Designing a nanobody against arsenate reductase

The target is arsenate reductase, an enzyme that reduces arsenate to arsenite. The site combines helical residues P49, I52, K53 and A56 with loop residues G46, L47, D61 and S63 through T66.

Target sequence: MMPVNKKVIYFLCTGNSCRSQMAEGFGKKYLSDKYEVYSAGIEAHGLNPNAIKVMAEKEIDISNQTSDVIDPELLNKADYVVTLCGDANDKCPMTPAHVKRDHWGFDDPAKATGTEEEKWAFFQRVRDEIEERIRYFSREGK

Starting nanobody: QVQLVESGGGLVQAEGSLRLSCLVSGDVLDIVLLGWYRQAPGKQREFVARILLGTKIKYADSVRGRFTISKDNSKKTLYLQMGSLQPEDTAVYYCRLISSGDYWGQGTQVTVSS

Computed backbone of the complex, before any changes:
């Protein structure tokens, strides 16, 4: 009998504009056979255009993803809740015992300094780190 | 500031054609996306077509082969050529621009009668 319900993974950041949006994009690419993939933030700051640009380099179009605040119903029914920054990790609401919590901390690419080229390289590095972490999660078979 | 003004909507018979235009006004640099979206009564807004980073075109499955997205940079205008129209294409059509911000037009009504 084939399972008809996928597990739920919920990626959280502070503003749901960069890191969690990239994680949603990679999650949908690598995890969608087993997971419904969502993202949200403590606040909704809008989808960052640089996140769209950097994901397009990997042939992933996130332009139709939305920036959302945490949905309590989704938070409570998730199988995994993964925070991607320290602020979100500290502020994430309590979850039921069945929810597996994890923290995958990544630098905030929006705070990068330097030349435009250096800032872009920083954005690309964070994108690549998120991709590899999600690919690792997929290989674990959870 | 940045404004998007759609035009070209109207009433058309099934199997007919219509061309939508979206005039982009204001100073816009680093265009990331130009696109068309639509919202039928009682439904969520849905993707129709977009040009990503000036060259990467994508269509929703429901319109592929019937609609063509294009742009004319000298006129600062995005187009949607709609052919083989069906009643299911009836909606308000919205232009979207992503650059330093995420901008939407006010929409233009397309009504396809049988």

Numbering runs sequentially along each chain and follows no antibody scheme. Every structure and every effect on binding here is computed, not measured. Each variant mutates the template, the best design so far, and is compared with it.

1. What does L52Y do in CDR2, where leucine only grazes the target's I52, A56 and D61? Predicted binding is about the same, and the template stays. The tyrosine settles against I52, but the pose shifts, the binder's V32 leaves I52, and its K56 loses a salt bridge to the target's E59. Gains and losses may cancel.

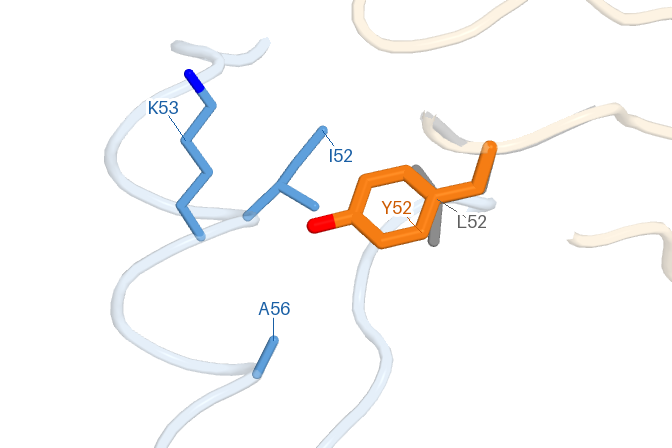
L52Y near target I52, K53 and A56, with the old binder laid onto the new pose, the old side chain gray, the new one orange and target residues blue. These views use one predicted model apiece and draw its polar contacts as dashes; a bond that most other predictions lack is treated as absent in the text.

2. How does L33E fare in CDR1, where leucine just brushes the target's S63? This variant is expected to be a much weaker binder, and no reliable pose emerges. A carboxylate may be costly to bury here, especially near a loop carrying the target's acidic D61.

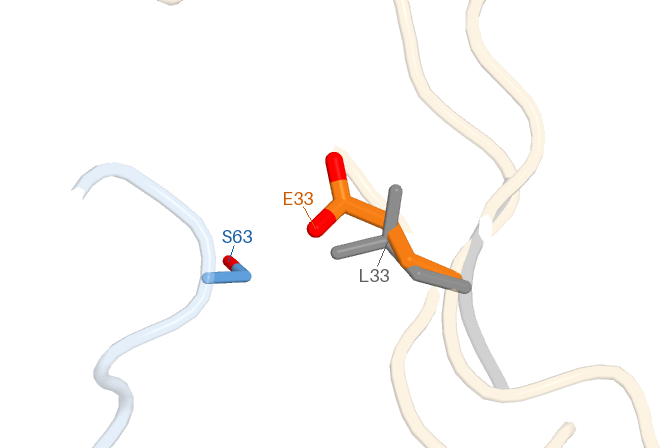
L33E near target S63, with the variant laid onto the earlier pose.

3. And L53F, at a CDR2 leucine in faint contact with the target's K53 and A56? The mutation is predicted to improve binding and enters the template. The ring rests against both residues, probably covering helix surface that leucine hardly reaches. The binder's L33 and R50 also engage S63, though its Y37 and K56 lose polar contacts.

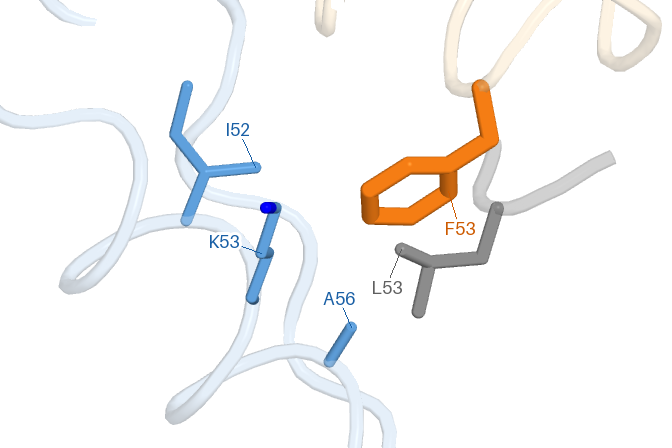
L53F beside target I52, K53 and A56.

4. What follows from I98F in CDR3, where isoleucine nestles against the target's L47, P49 and I52? It is predicted to impair binding severely, and the nanobody cannot be placed with confidence. This hydrophobic patch may suit a compact branched side chain better than a broad, rigid ring.

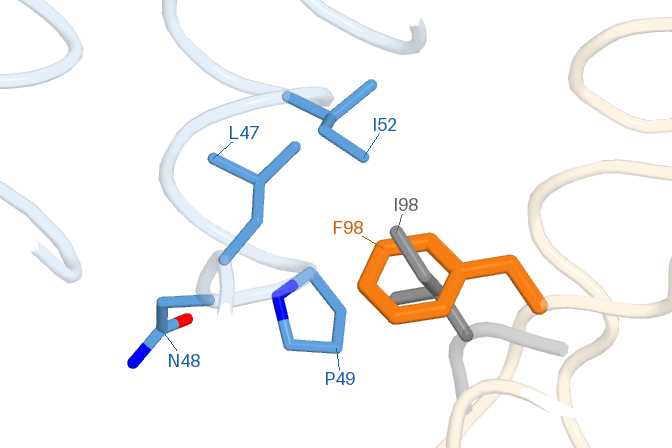
I98F with target L47, N48, P49 and I52.

5. What about D102E, given that this CDR3 aspartate lies against the target's G46 and hydrogen-bonds to the backbone of L47? We expect a weaker binder. Glutamate keeps the G46 contact but loses the hydrogen bond, and the binder's W104 leaves the target's T66. The extra methylene probably carries the carboxylate past its partner.

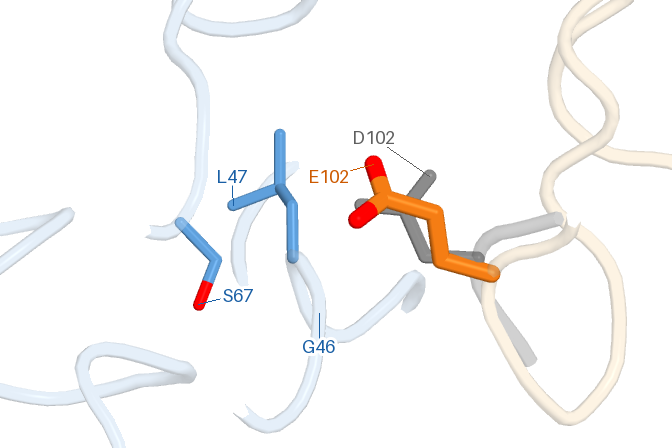
D102E with target G46, L47 and S67.

6. How does R50K compare, when this CDR2 arginine forms a salt bridge with the target's D61 and a hydrogen bond with S63? The variant is expected to be a stronger binder and becomes the template. Lysine keeps both interactions and adds a hydrogen bond to N64, while the binder's F53 reaches I52 and its K58 pairs with D61. The smaller charged tip seems to fit this polar loop better.

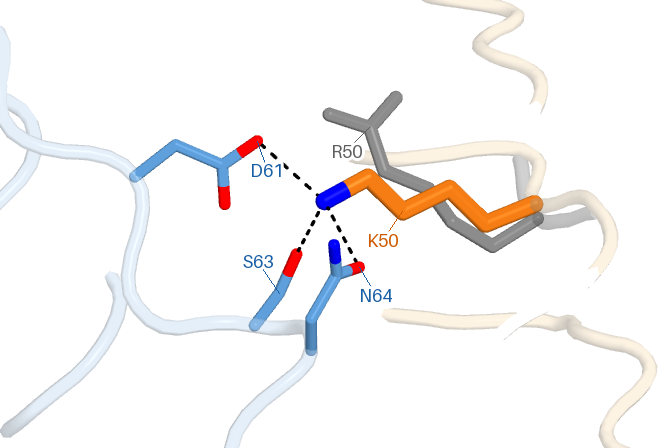
R50K with target D61, S63 and N64.

7. What happens with S99I, at a CDR3 serine that scarcely meets the target's P49? Predicted binding is essentially unchanged, so serine stays. Isoleucine comes no more firmly into contact, although the binder's Y37 engages the target's N64. A greasier side chain presumably earns little where it has so little to cover.

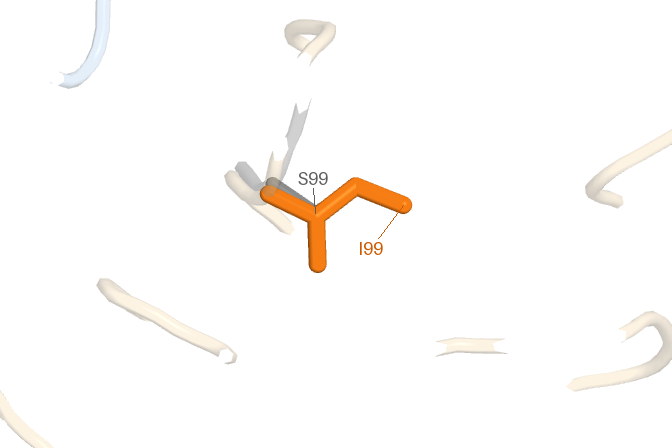
S99I, with no target residue close enough to be drawn.

8. Next is R96K: what happens in CDR3, where arginine hydrogen-bonds to the backbone of the target's S63 and Q65? A far weaker binder is expected. Lysine makes no lasting contact, and the binder's V32, F53 and I98 each lose hydrophobic contact. Charge alone seems insufficient, as arginine's longer reach and forked guanidinium can span backbone carbonyls in a way lysine cannot.

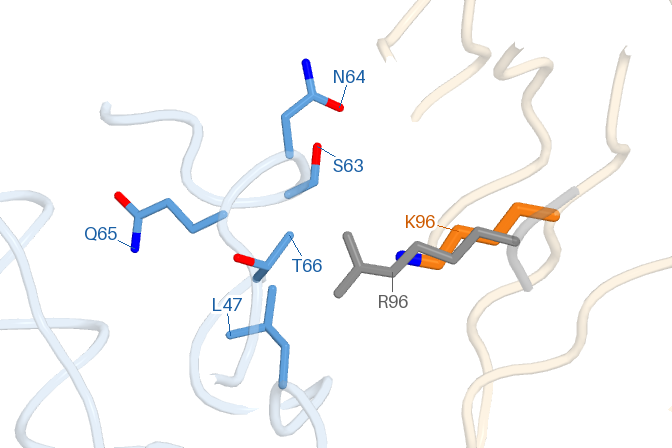
R96K with target L47 and S63 through T66.

9. What does R96L make of the same arginine and its bonds to the target's backbone? This mutation is predicted to impair binding greatly, leaving no trustworthy pose. Leucine's side chain cannot donate hydrogen bonds, so the carbonyls of S63 and Q65 would likely go without a partner.

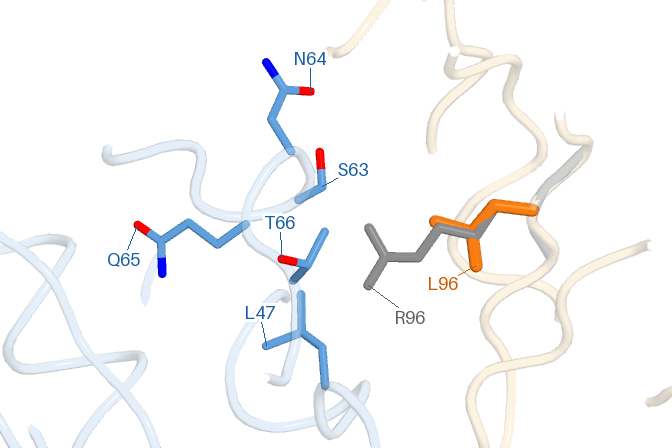
R96L near target L47 and S63 through T66, with the variant laid onto the earlier pose.

10. Where does F53D lead, replacing the ring that lies across the target's I52, K53 and A56? To a much weaker binder, by prediction. One might imagine aspartate pairing with the target's K53, but it holds no stable contact at all. What this position uses is probably that lysine's hydrocarbon stem and its nonpolar neighbours.

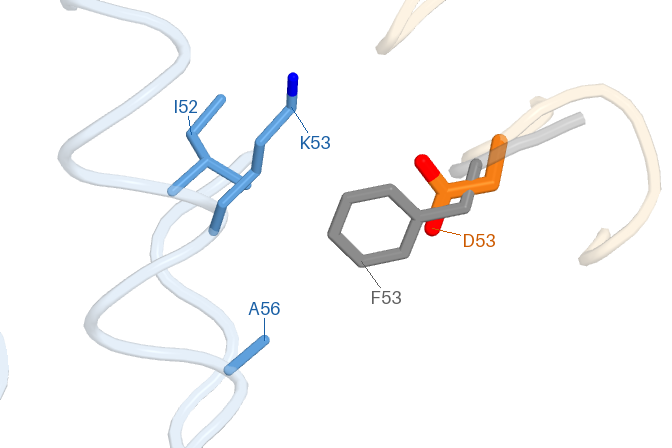
F53D with target I52, K53 and A56.

11. How does D102T affect the position that touches the target's G46 and bonds to the L47 backbone? It is predicted to impair binding. Threonine keeps the hydrogen bond but gives up G46, and the binder's F53, I98 and W104 lose some packing. Glutamate made the opposite trade, which suggests that aspartate's advantage is doing both jobs.

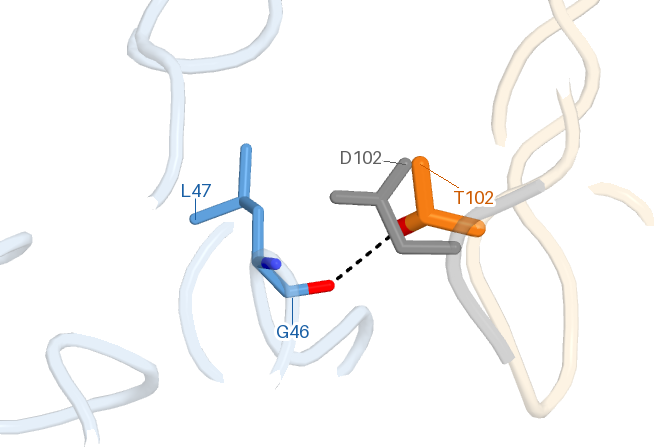
D102T with target G46 and L47.

12. What of R96T, in place of the arginine that holds the target's backbone at S63 and Q65? The variant is expected to be a far weaker binder, and its placement is uncertain. Threonine can donate a hydrogen bond, but it is probably much too short to do so here.

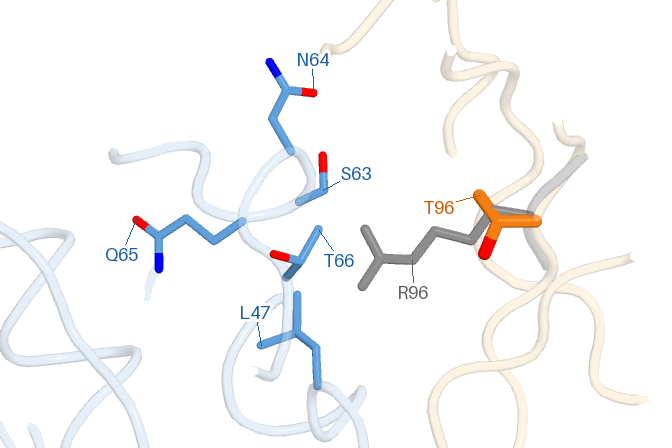
R96T near target L47 and S63 through T66, with the variant laid onto the earlier pose.

13. What does K50L do, given lysine's salt bridge to the target's D61 and hydrogen bonds to S63 and N64? The prediction is impaired binding. Leucine leans on S63 and N64 but makes none of those polar bonds, and the binder's F53 slips off I52 and A56. Nonpolar contact appears to be an incomplete substitute at this loop.

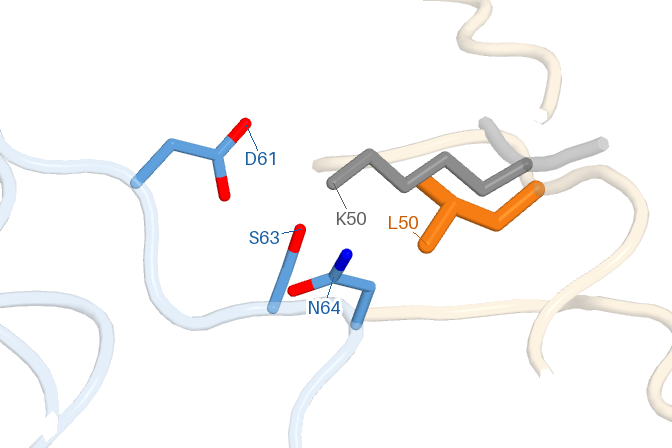
K50L with target D61, S63 and N64.

14. And K58R, at a CDR2 lysine that also forms a salt bridge with the target's D61? This is expected to be a stronger binder, and it takes over as the template. Yet arginine has no persistent contact with the target. The binder's Y37 gains a hydrogen bond to N64, but that bond also appears in weaker variants, so the contacts do not explain the gain.

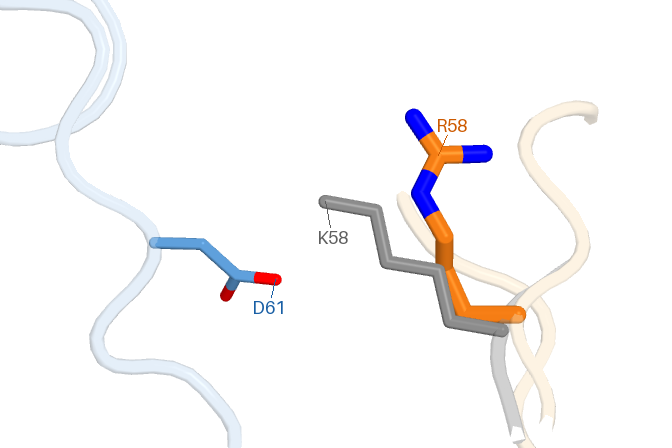
K58R with target D61.

15. What happens if F53L restores the original leucine where the ring covers the target's I52, K53 and A56? The mutation is predicted to impair binding sharply. Leucine only skims K53 and A56, and the binder's V32, L33 and K50 lose packing too, despite a regained salt bridge from its K56 to E59. The ring may help seat the surrounding interface.

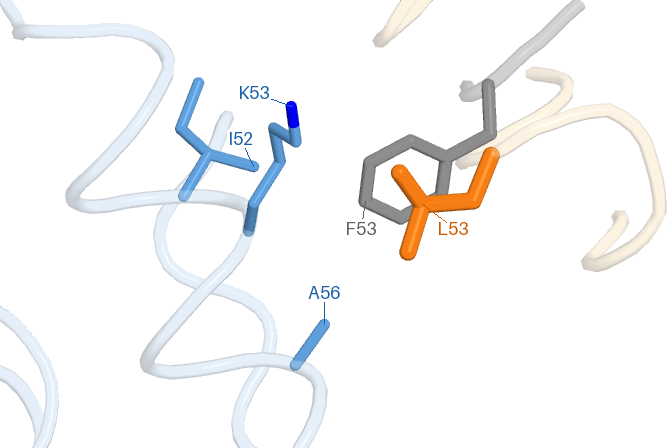
F53L with target I52, K53 and A56.

16. How does L33H fare, now that this leucine sits against the target's S63? A weaker binder is expected. Histidine still touches S63, but the binder's Y37 loses its hydrogen bond to N64. Taken with the glutamate result, this hints that position 33 prefers a nonpolar side chain.

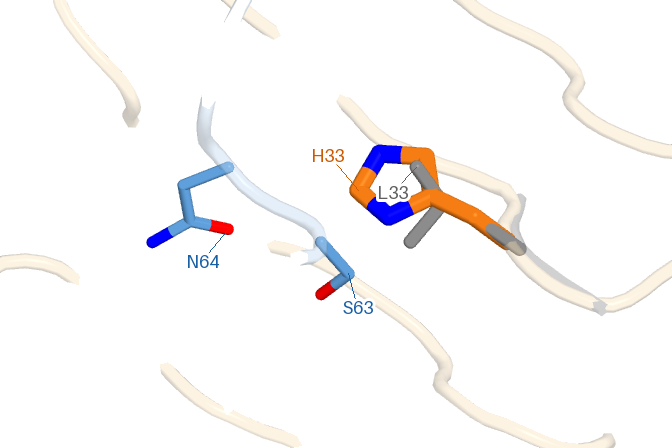
L33H with target S63 and N64.

17. What does I98F do in the present template, where isoleucine still meets the target's L47, P49 and I52? Again it is predicted to impair binding severely. The ring contacts the same residues, but the binder's V32, L33 and K50 lose packing against P49, S63 and N64 respectively. Its bulk may prop the surfaces apart.

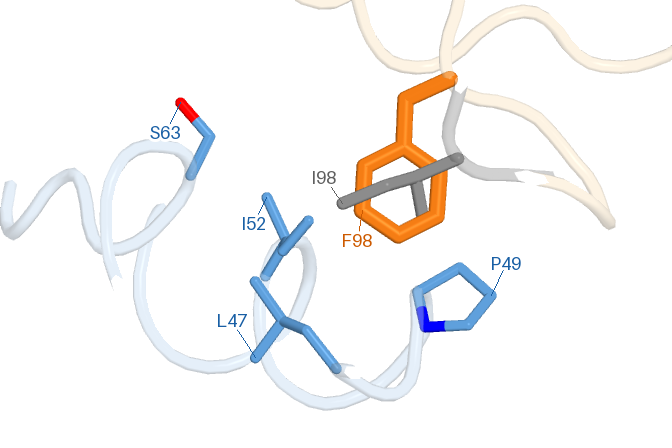
I98F with target L47, P49, I52 and S63.

18. What comes of K50H, at the lysine that ties together the target's D61, S63 and N64? The variant is expected to be a much weaker binder. Histidine makes only glancing contact with them, and a new salt bridge from the binder's R58 to D61 does not rescue it. Being shorter, stiffer and mostly uncharged, histidine probably cannot take over lysine's bonds.

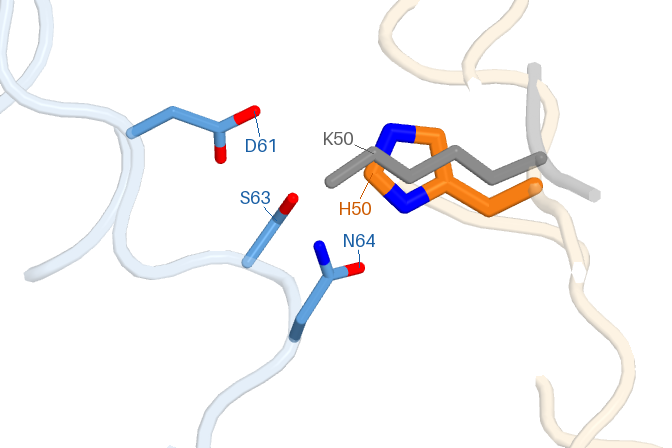
K50H with target D61, S63 and N64.

The best design carries R50K, L53F and K58R. It has a confidently modelled interface and is expected to be a far stronger binder than the start.

Final nanobody: QVQLVESGGGLVQAEGSLRLSCLVSGDVLDIVLLGWYRQAPGKQREFVAKILFGTKIRYADSVRGRFTISKDNSKKTLYLQMGSLQPEDTAVYYCRLISSGDYWGQGTQVTVSS

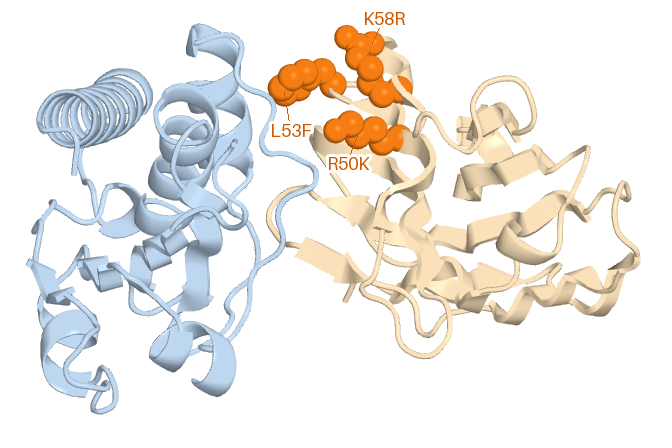
The final complex, with the target pale blue, the binder pale orange and the side chains that differ from the start as orange spheres.

So what does this target want? On its hydrophobic surface, the predictions favor phenylalanine at binder position 53, across the target's I52, K53 and A56, and compact isoleucine at 98, against L47, P49 and I52, with the binder's V32 alongside.

Along the target's loops, they favor precisely placed polar groups: lysine at 50 for D61, S63 and N64, arginine at 96 for the S63 and Q65 backbone, and aspartate at 102 for G46 and L47. Leucine at 33 covers S63, while framework residues Y37 and F47 meet the target's N64 and W104 meets T66, although these framework positions are untested. Arginine at 58 is favored for unclear reasons, and the swaps at 52 and 99 make little difference.

The predictions argue against a smaller or acidic residue at 53, phenylalanine at 98, polar residues at 33 and loss of the positive charge at 50. They also warn against assuming that similar side chains are interchangeable, since lysine for arginine is predicted to improve binding at 50 and to impair it severely at 96.